Student: The target is a YraN family protein from Paenibacillaceae, possibly a single domain of it, and the binder is a nanobody.

Target sequence: MDETKKAGGASRSGGFDRRKRAGREAEEAAAKYLAAQGYAIIERNWRCRTGEIDLIAADGGVLVFVEVRSRRNPSRFGSAVEAFSSAKQAQVRSVASVYLAMSRQQARPVRFDAIAVTFGRDGSVSELRHIPGAF

Starting nanobody: QVQLQESGGGLVQAGGSLRLSCAASRSELIILRNNWYRQPPGMQRELVATINPNGKTDYADSVKGRFTISRDRARNTVYLQMNSLKPEDTGVYYCNALFHSRGSRTSILYWGQGTQVTVSS

Predicted starting complex, target first:
């Protein structure tokens, strides 16, 4: 499915609620995009003690760990890849290692992808940028 | 940044025809795929037609034989010719385009803002 329409109605609180909703909408848009590209979606928001991975998917035989970002205006902040700190990258790799061990998939080839979702003024997705192997 | 602009929607009697256009702004990006989607009133957006880089097309069963997707590379425009329109074809029609960034594996999906199609009985 292709649309990530913002729910109607008034927001009741400030920027934290808006960011959480935008994050969920971005993850949903990313999952729909990946499924449309033929990926199998395996997990969403998979968590362990060291952190969380937004999406885990399969691109054929390759297990793909995906981090998703939402943006409101792509022109002011540079590329989506630039948004992931080395600390975040290390966290994602740590969580992925735990997932692989628990699921007994350590021999499987892996990839770490980034997806940046840009929302237009009406709250719908205007751009989605997918960077395979971003980190 | 690429902008997609749909046009050609409107009100039409059942049995009639419309041609939708989706014009893409100039870009150094490589087009991998163009799609048309529609969103009927109160329903989820559904895929209608696809045209791949090699020109191969695919259609939803509900429109096969009535709708034709085509592309004019010189004008950076994708068309949806809609014939034998039915009231159930009513909805907002959206185009999107998947692009490839030269020199990297980055893919970029852009959506248009949509154009209304209303088919009266």
């Amino acid at each position: 499915m292709d649309e990530t329409k913002k729910a109607g109605g008034a927001s009741r609180s400030g920027g934290f609620d808006r960011r959480k909703r935008a994050g969920r909408e971005a993850e949903e848009a990313a999952a729909k995009y990946l499924a449309a590209q033929g990926y199998a979606i395996i997990e969403r928001n998979w968590r362990c003690r060291t952190g969380e991975i937004d999406l885990i998917a399969a691109d054929g035989g390759v297990l793909v760990f995906v981090e998703v970002r939402s943006r409101r205006n792509p022109s002011r902040f540079g590329s989506a890849v630039e948004a992931f700190s080395s600390a975040k990258q290390a966290q994602v790799r740590s969580v992925a290692s735990v997932y692989l061990a628990m699921s007994r998939q350590q021999a499987r080839p892996v990839r770490f992808d980034a997806i940046a979702v840009t929302f237009g003024r009406d709250g719908s997705v205007s751009e989605l940028r997918h960077i395979p192997g971003a980190f | 940044q690429v902008q997609l602009q749909e046009s050609g929607g409107g009100l039409v009697q059942a049995g009639g025809s419309l041609r939708l256009s989706c014009a893409a702004s100039r870009s150094e990006l490589i087009i991998l795929r163009n799609n048309w989607y529609r969103q009927p009133p109160g329903m989820q957006r559904e895929l209608v037609a696809t045209i791949n880089p090699n020109g191969k097309t695919d259609y939803a069963d509900s429109v096969k034989g009535r709708f034709t997707i085509s592309r004019d590379r010189a004008r950076n425009t994708v068309y949806l010719q809609m014939n034998s329109l039915k009231p159930e074809d009513t909805g907002v029609y959206y185009c999107n385009a998947l692009f490839h960034s030269r020199g990297s594996r980055t893919s970029i999906l852009y959506w248009g803002q949509g154009t209304q199609v209303t088919v009266s009985s």

Where is the site?

Tutor: It spans target residues V125 to P132, mostly a strand, plus the helical Y33 and Q37. The nanobody's CDR3 and framework W111 run alongside the strand, pairing backbones with it, while its CDR1 residue R33 hydrogen-bonds to target Q37. Numbering is sequential along each chain, with no antibody scheme. Every structure here, and every gain, loss or tie, is computed rather than measured.

Student: Taking that nanobody as the working design, what is the net effect of the substitutions L109A+Y110P?

Tutor: A large predicted loss, with no reliable pose. In CDR3, L109 pairs backbones with target L128, and Y110 packs against and hydrogen-bonds to target E127. Proline lacks an amide hydrogen and may distort this pairing, though alanine could also contribute.

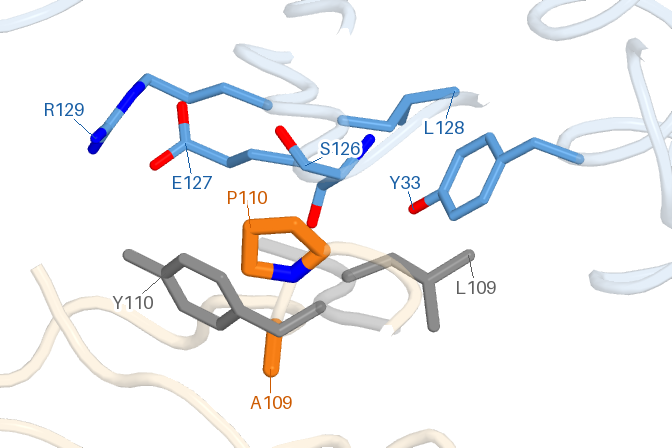
L109A+Y110P overlaid on the earlier pose near target E127 and L128, with old side chains gray, new ones orange and target residues blue. These views use one predicted model apiece and draw its polar contacts as dashes; a bond that most other predictions lack is treated as absent in the text.

Student: Is R33F+T106N better, worse or the same?

Tutor: Much worse in the prediction, and its placement is uncertain. Phenylalanine cannot reproduce R33's hydrogen bond to target Q37, while asparagine changes the shape of the CDR3 residue resting on target R129. Either could matter.

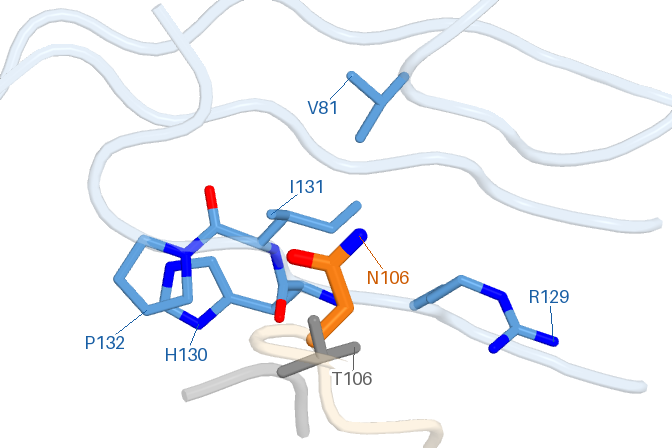
T106N overlaid on the earlier pose near target R129 and I131.

Student: Does I108L+L109M gain or lose affinity?

Tutor: It is predicted to lose a great deal. M109 keeps the backbone bond and reaches target Y33, but L108 packs only on target R129, where isoleucine also covers E127. Isoleucine's branching near the backbone may suit a strand better.

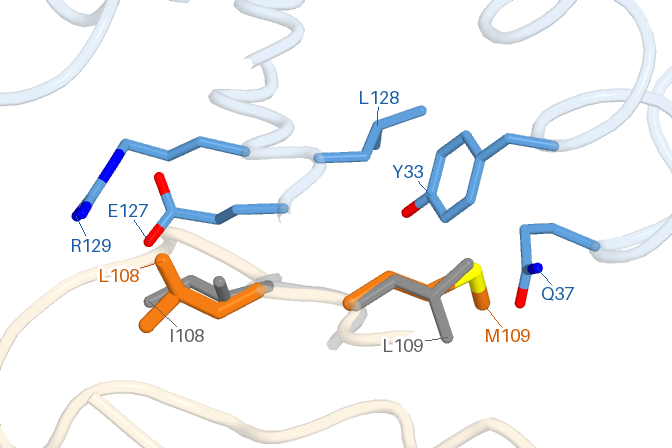
I108L+L109M beside target Y33, E127 and R129.

Student: What does L109Q+Y110K do to binding overall?

Tutor: It gives a predicted loss. Q109 retains the backbone bond, K110 replaces tyrosine's hydrogen bond to target E127 with a salt bridge, and binder R45 gains a hydrogen bond to target S124. Those additions may not repay the removal of two largely nonpolar side chains.

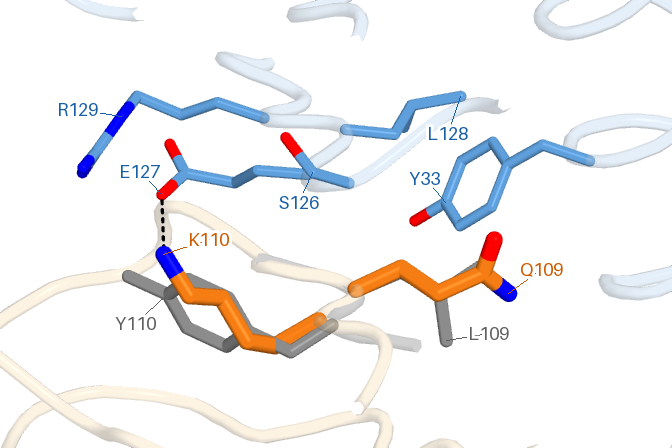
L109Q+Y110K beside target E127 and L128.

Student: How does R33V+L98S compare?

Tutor: It is modelled as far worse, without a dependable pose. R33 bonds to target Q37, and L98 in CDR3 grazes target Y33 and Q37. Both replacements are shorter, plausibly leaving that helix unsupported.

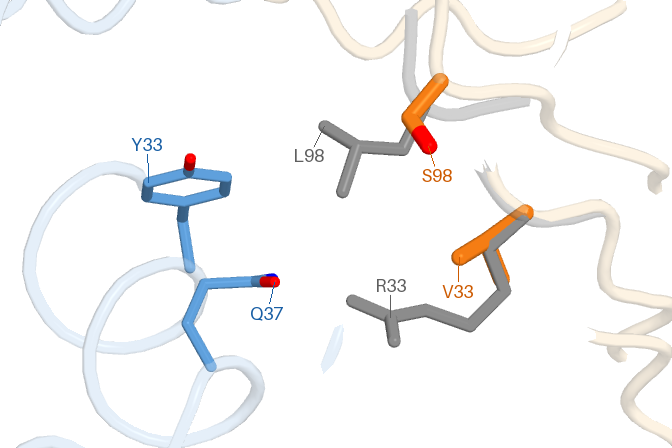
R33V+L98S overlaid on the earlier pose near target Y33 and Q37.

Student: Does affinity rise or fall with H100Y+S107F?

Tutor: Predicted affinity rises, and this candidate becomes the working design. F107 keeps serine's backbone bond to target H130 and adds packing on P132, whose ring suits an aromatic partner. Binder R105 loses its own P132 packing, but also its unfavorable proximity to target R111. CDR3 position 100 has no steady contact before or after, though its contribution cannot be excluded.

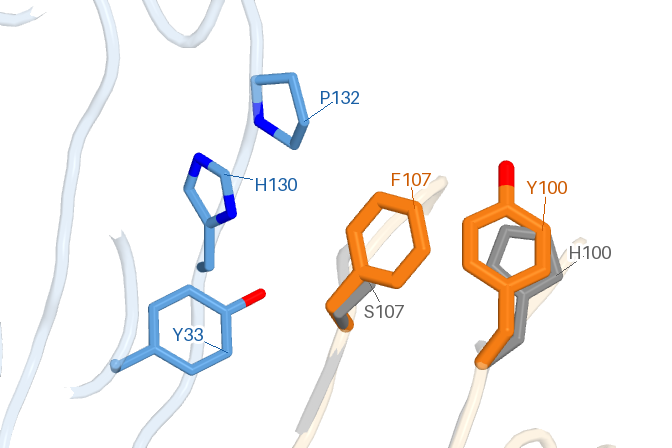
H100Y+S107F with target Y33, H130 and P132.

Student: What is the net effect of R33L+L109W?

Tutor: A heavy computed loss, leaving no trustworthy pose. Leucine cannot make arginine's hydrogen bond to target Q37, and tryptophan may be too bulky where the binder pairs with target L128.

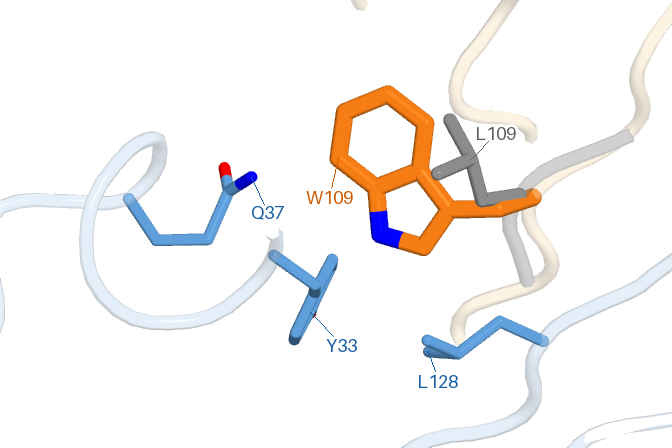
L109W overlaid on the earlier pose near target Y33 and L128.

Student: Is R33H+F107Y better, worse or the same?

Tutor: Far worse by prediction, with the binding position unresolved. Histidine may be too short to reach target Q37, while tyrosine adds a hydroxyl to the ring lying on target P132. This pair cannot separate the two effects.

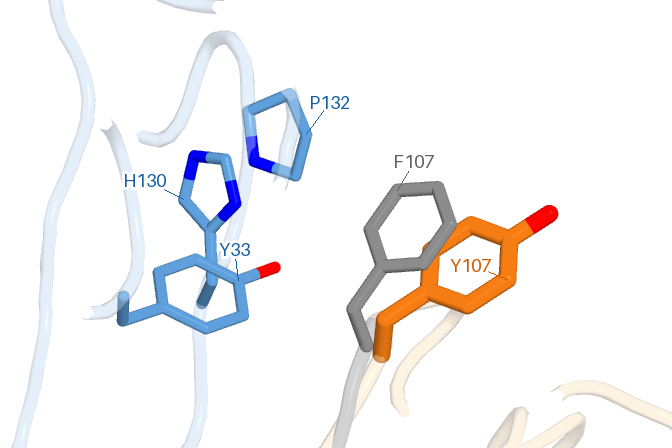
F107Y overlaid on the earlier pose near target H130 and P132.

Student: Does R33K+T106S gain or lose affinity?

Tutor: It gains predicted affinity, so both substitutions carry forward. K33 gives up the hydrogen bond and only brushes target A36 and Q37. T106 packs on target R129 and I131, but S106 only on I131. These thinner contacts do not explain the gain. They do show that the Q37 bond is dispensable, so arginine's length or charge, which lysine roughly preserves, may matter more.

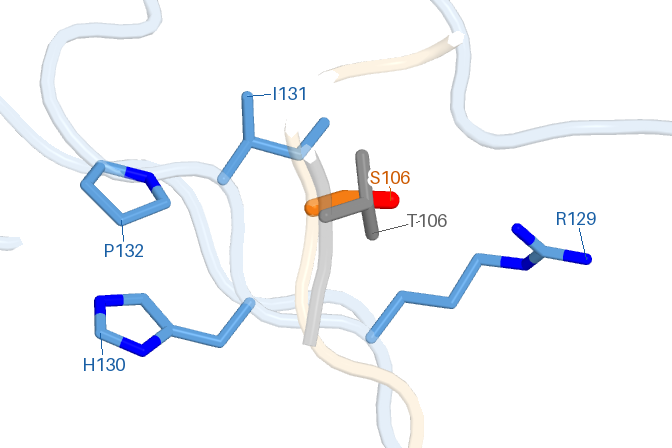
T106S beside target R129 and I131.

Student: What is the net result of F107L+L109Y?

Tutor: A steep predicted drop, and no settled pose. Both positions pair backbones with the target, at H130 and L128. Leucine removes the flat ring from target P132, and tyrosine may crowd the strand.

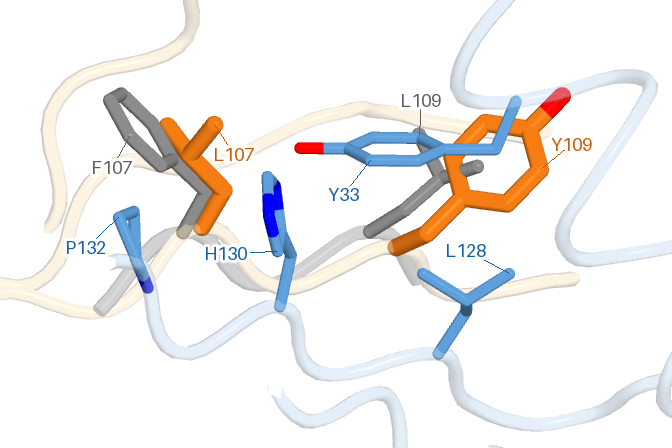
F107L+L109Y with target Y33, L128, H130 and P132.

Student: Where does K56G+L98G stand against the working design?

Tutor: It is predicted to be much worse. CDR2 position 56 has no steady target contact either way. G98 loses leucine's light touch on target Y33 and Q37, although binder Y110 gains a hydrogen bond to target E127. Such small changes hardly explain the drop; perhaps the glycines loosen the loops.

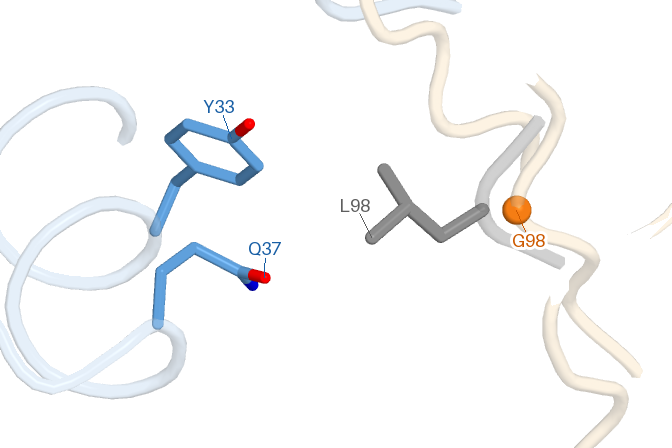
L98G near target Y33 and Q37.

Student: Is affinity gained or lost with S106L+F107W?

Tutor: Much is lost in the model, which offers no reliable pose. S106 sits against target I131 and F107 against P132. Enlarging both neighbors may overfill this end of the site.

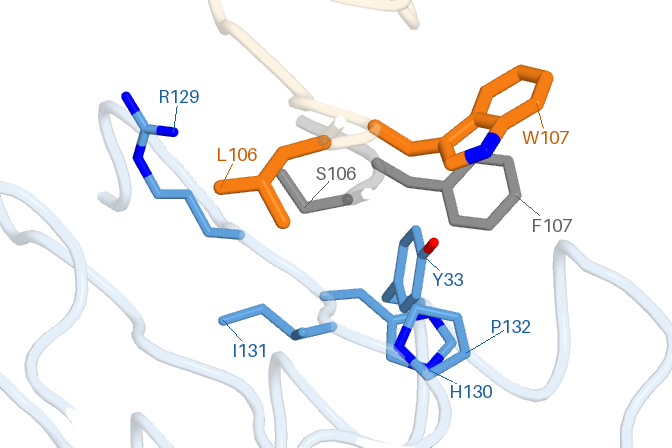
S106L+F107W overlaid on the earlier pose near target I131 and P132.

Student: What is the net effect of S101D+S104A?

Tutor: A predicted gain, making this the working design. In CDR3, S101 has no steady contact, whereas D101 forms a salt bridge with target R129. A104 lightly touches R129 as well as the I131 that serine grazes, and binder S106 now hydrogen-bonds to and packs on R129. Charge pairing is the likeliest reason, though neither substitution is tested alone.

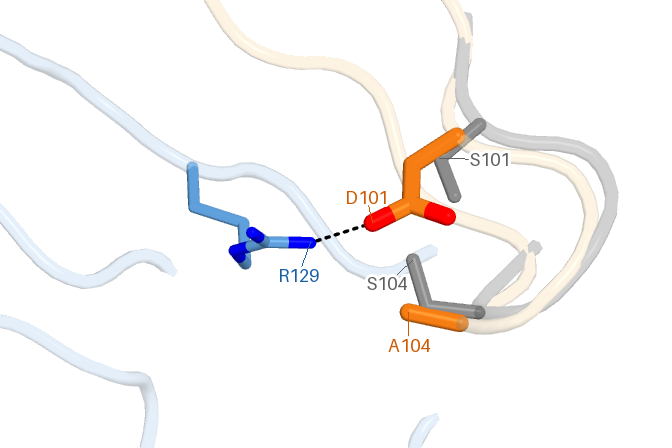
S101D+S104A around target R129.

Student: Is L98A+S106D better, worse or the same?

Tutor: Far worse, as computed, with no dependable placement. Alanine shortens the side chain near target Y33 and Q37. Aspartate might seem suited to target R129, but it could repel binder D101 and sit poorly against the nonpolar target I131.

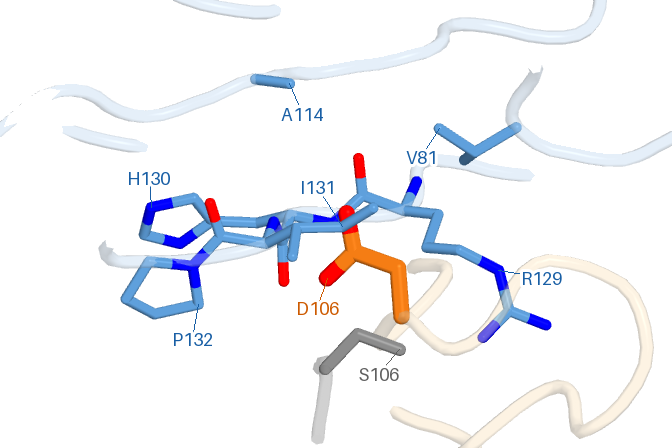
S106D overlaid on the earlier pose near target R129 and I131.

Student: Does L98I+F107S gain or lose affinity?

Tutor: It is expected to lose affinity. I98 packs on target Y33, which leucine only grazes, and binder L109 joins it there. S107 keeps the backbone bond to target H130 but loses the P132 packing. That fits the earlier suggestion that a ring here is valuable.

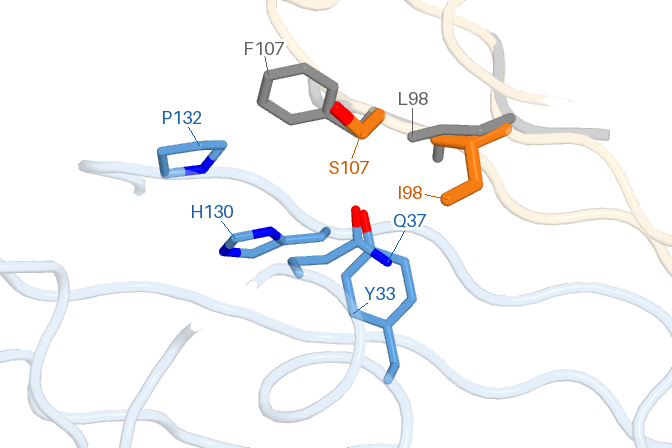
L98I+F107S with target Y33, Q37, H130 and P132.

Student: What is the overall effect of A104Y+I108H?

Tutor: A large predicted loss. Y104 leaves target R129 and I131, just brushing target G78, and binder D101 loses its salt bridge. H108 packs on R129 but not E127, as with leucine earlier. The pair seems to disrupt the arrangement around R129.

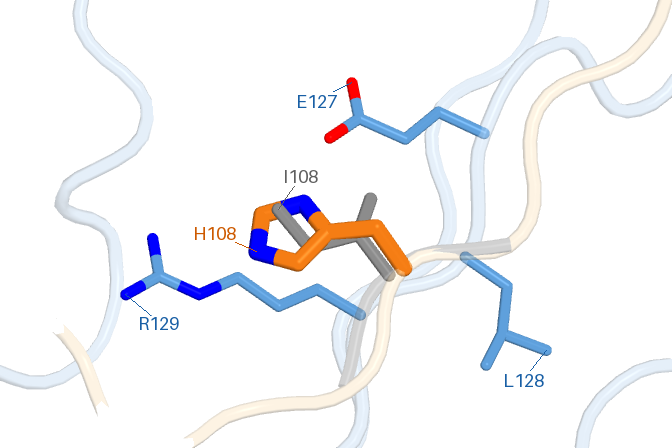
I108H beside target E127 and R129.

Student: And how does A104G+F107Y compare?

Tutor: It is predicted to be about the same, so the working design stays. G104 retains only a light touch on target I131, while Y107 keeps both the H130 backbone bond and the P132 packing. Tyrosine looks acceptable here, which points toward histidine as the trouble in R33H+F107Y.

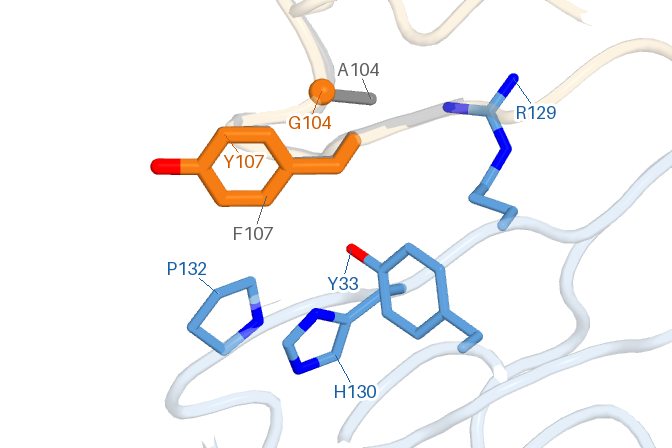
A104G+F107Y with target R129, H130 and P132.

Student: Does F107Y+L109N gain or lose affinity?

Tutor: It loses heavily in the prediction, and no reliable pose emerges. Since Y107 is tolerated alongside G104, suspicion falls on N109. Asparagine is polar and less inclined to form strands, so it may weaken the pairing with target L128.

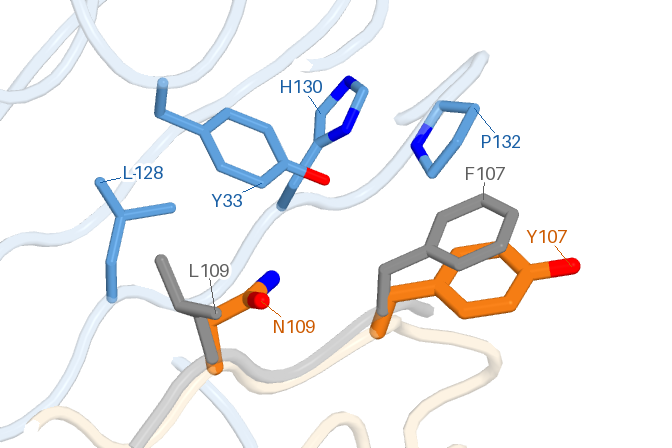
F107Y+L109N overlaid on the earlier pose near target L128, H130 and P132.

Student: Which design is best overall?

Tutor: The one carrying R33K+H100Y+S101D+S104A+T106S+S107F. Its predicted binding is far better than the starting nanobody's, and its interface is modelled with confidence.

Final sequence: QVQLQESGGGLVQAGGSLRLSCAASRSELIILKNNWYRQPPGMQRELVATINPNGKTDYADSVKGRFTISRDRARNTVYLQMNSLKPEDTGVYYCNALFYDRGARSFILYWGQGTQVTVSS

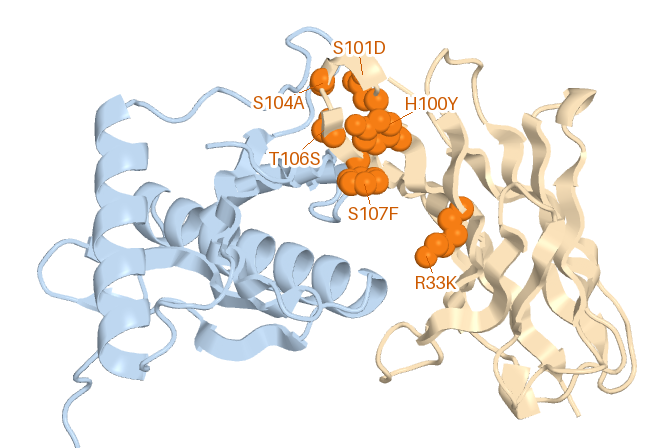
The whole final complex, with the target pale blue, the binder pale orange and side chains that differ from the start as orange spheres.

Student: So what does this target want from a binder?

Tutor: The predictions favor a strand partner, with binder F107, L109 and W111 pairing backbones with target H130, L128 and S126. Along it, they favor phenylalanine or tyrosine at 107 against target P132, isoleucine at 108 across E127 and R129, tyrosine at 110 on E127, and tryptophan at 111 on V125. Around target R129, they favor aspartate at binder position 101, serine at 106 and a small residue at 104.

They also favor keeping binder L98 and L109, and a long, positive side chain at 33, as every candidate departing from these fares worse. Proline in the paired strand, bulk at 104 or 106, and a second acid at 106 look best avoided. Because the substitutions all come in pairs, each preference remains an inference, and an added contact alone does not ensure better predicted binding.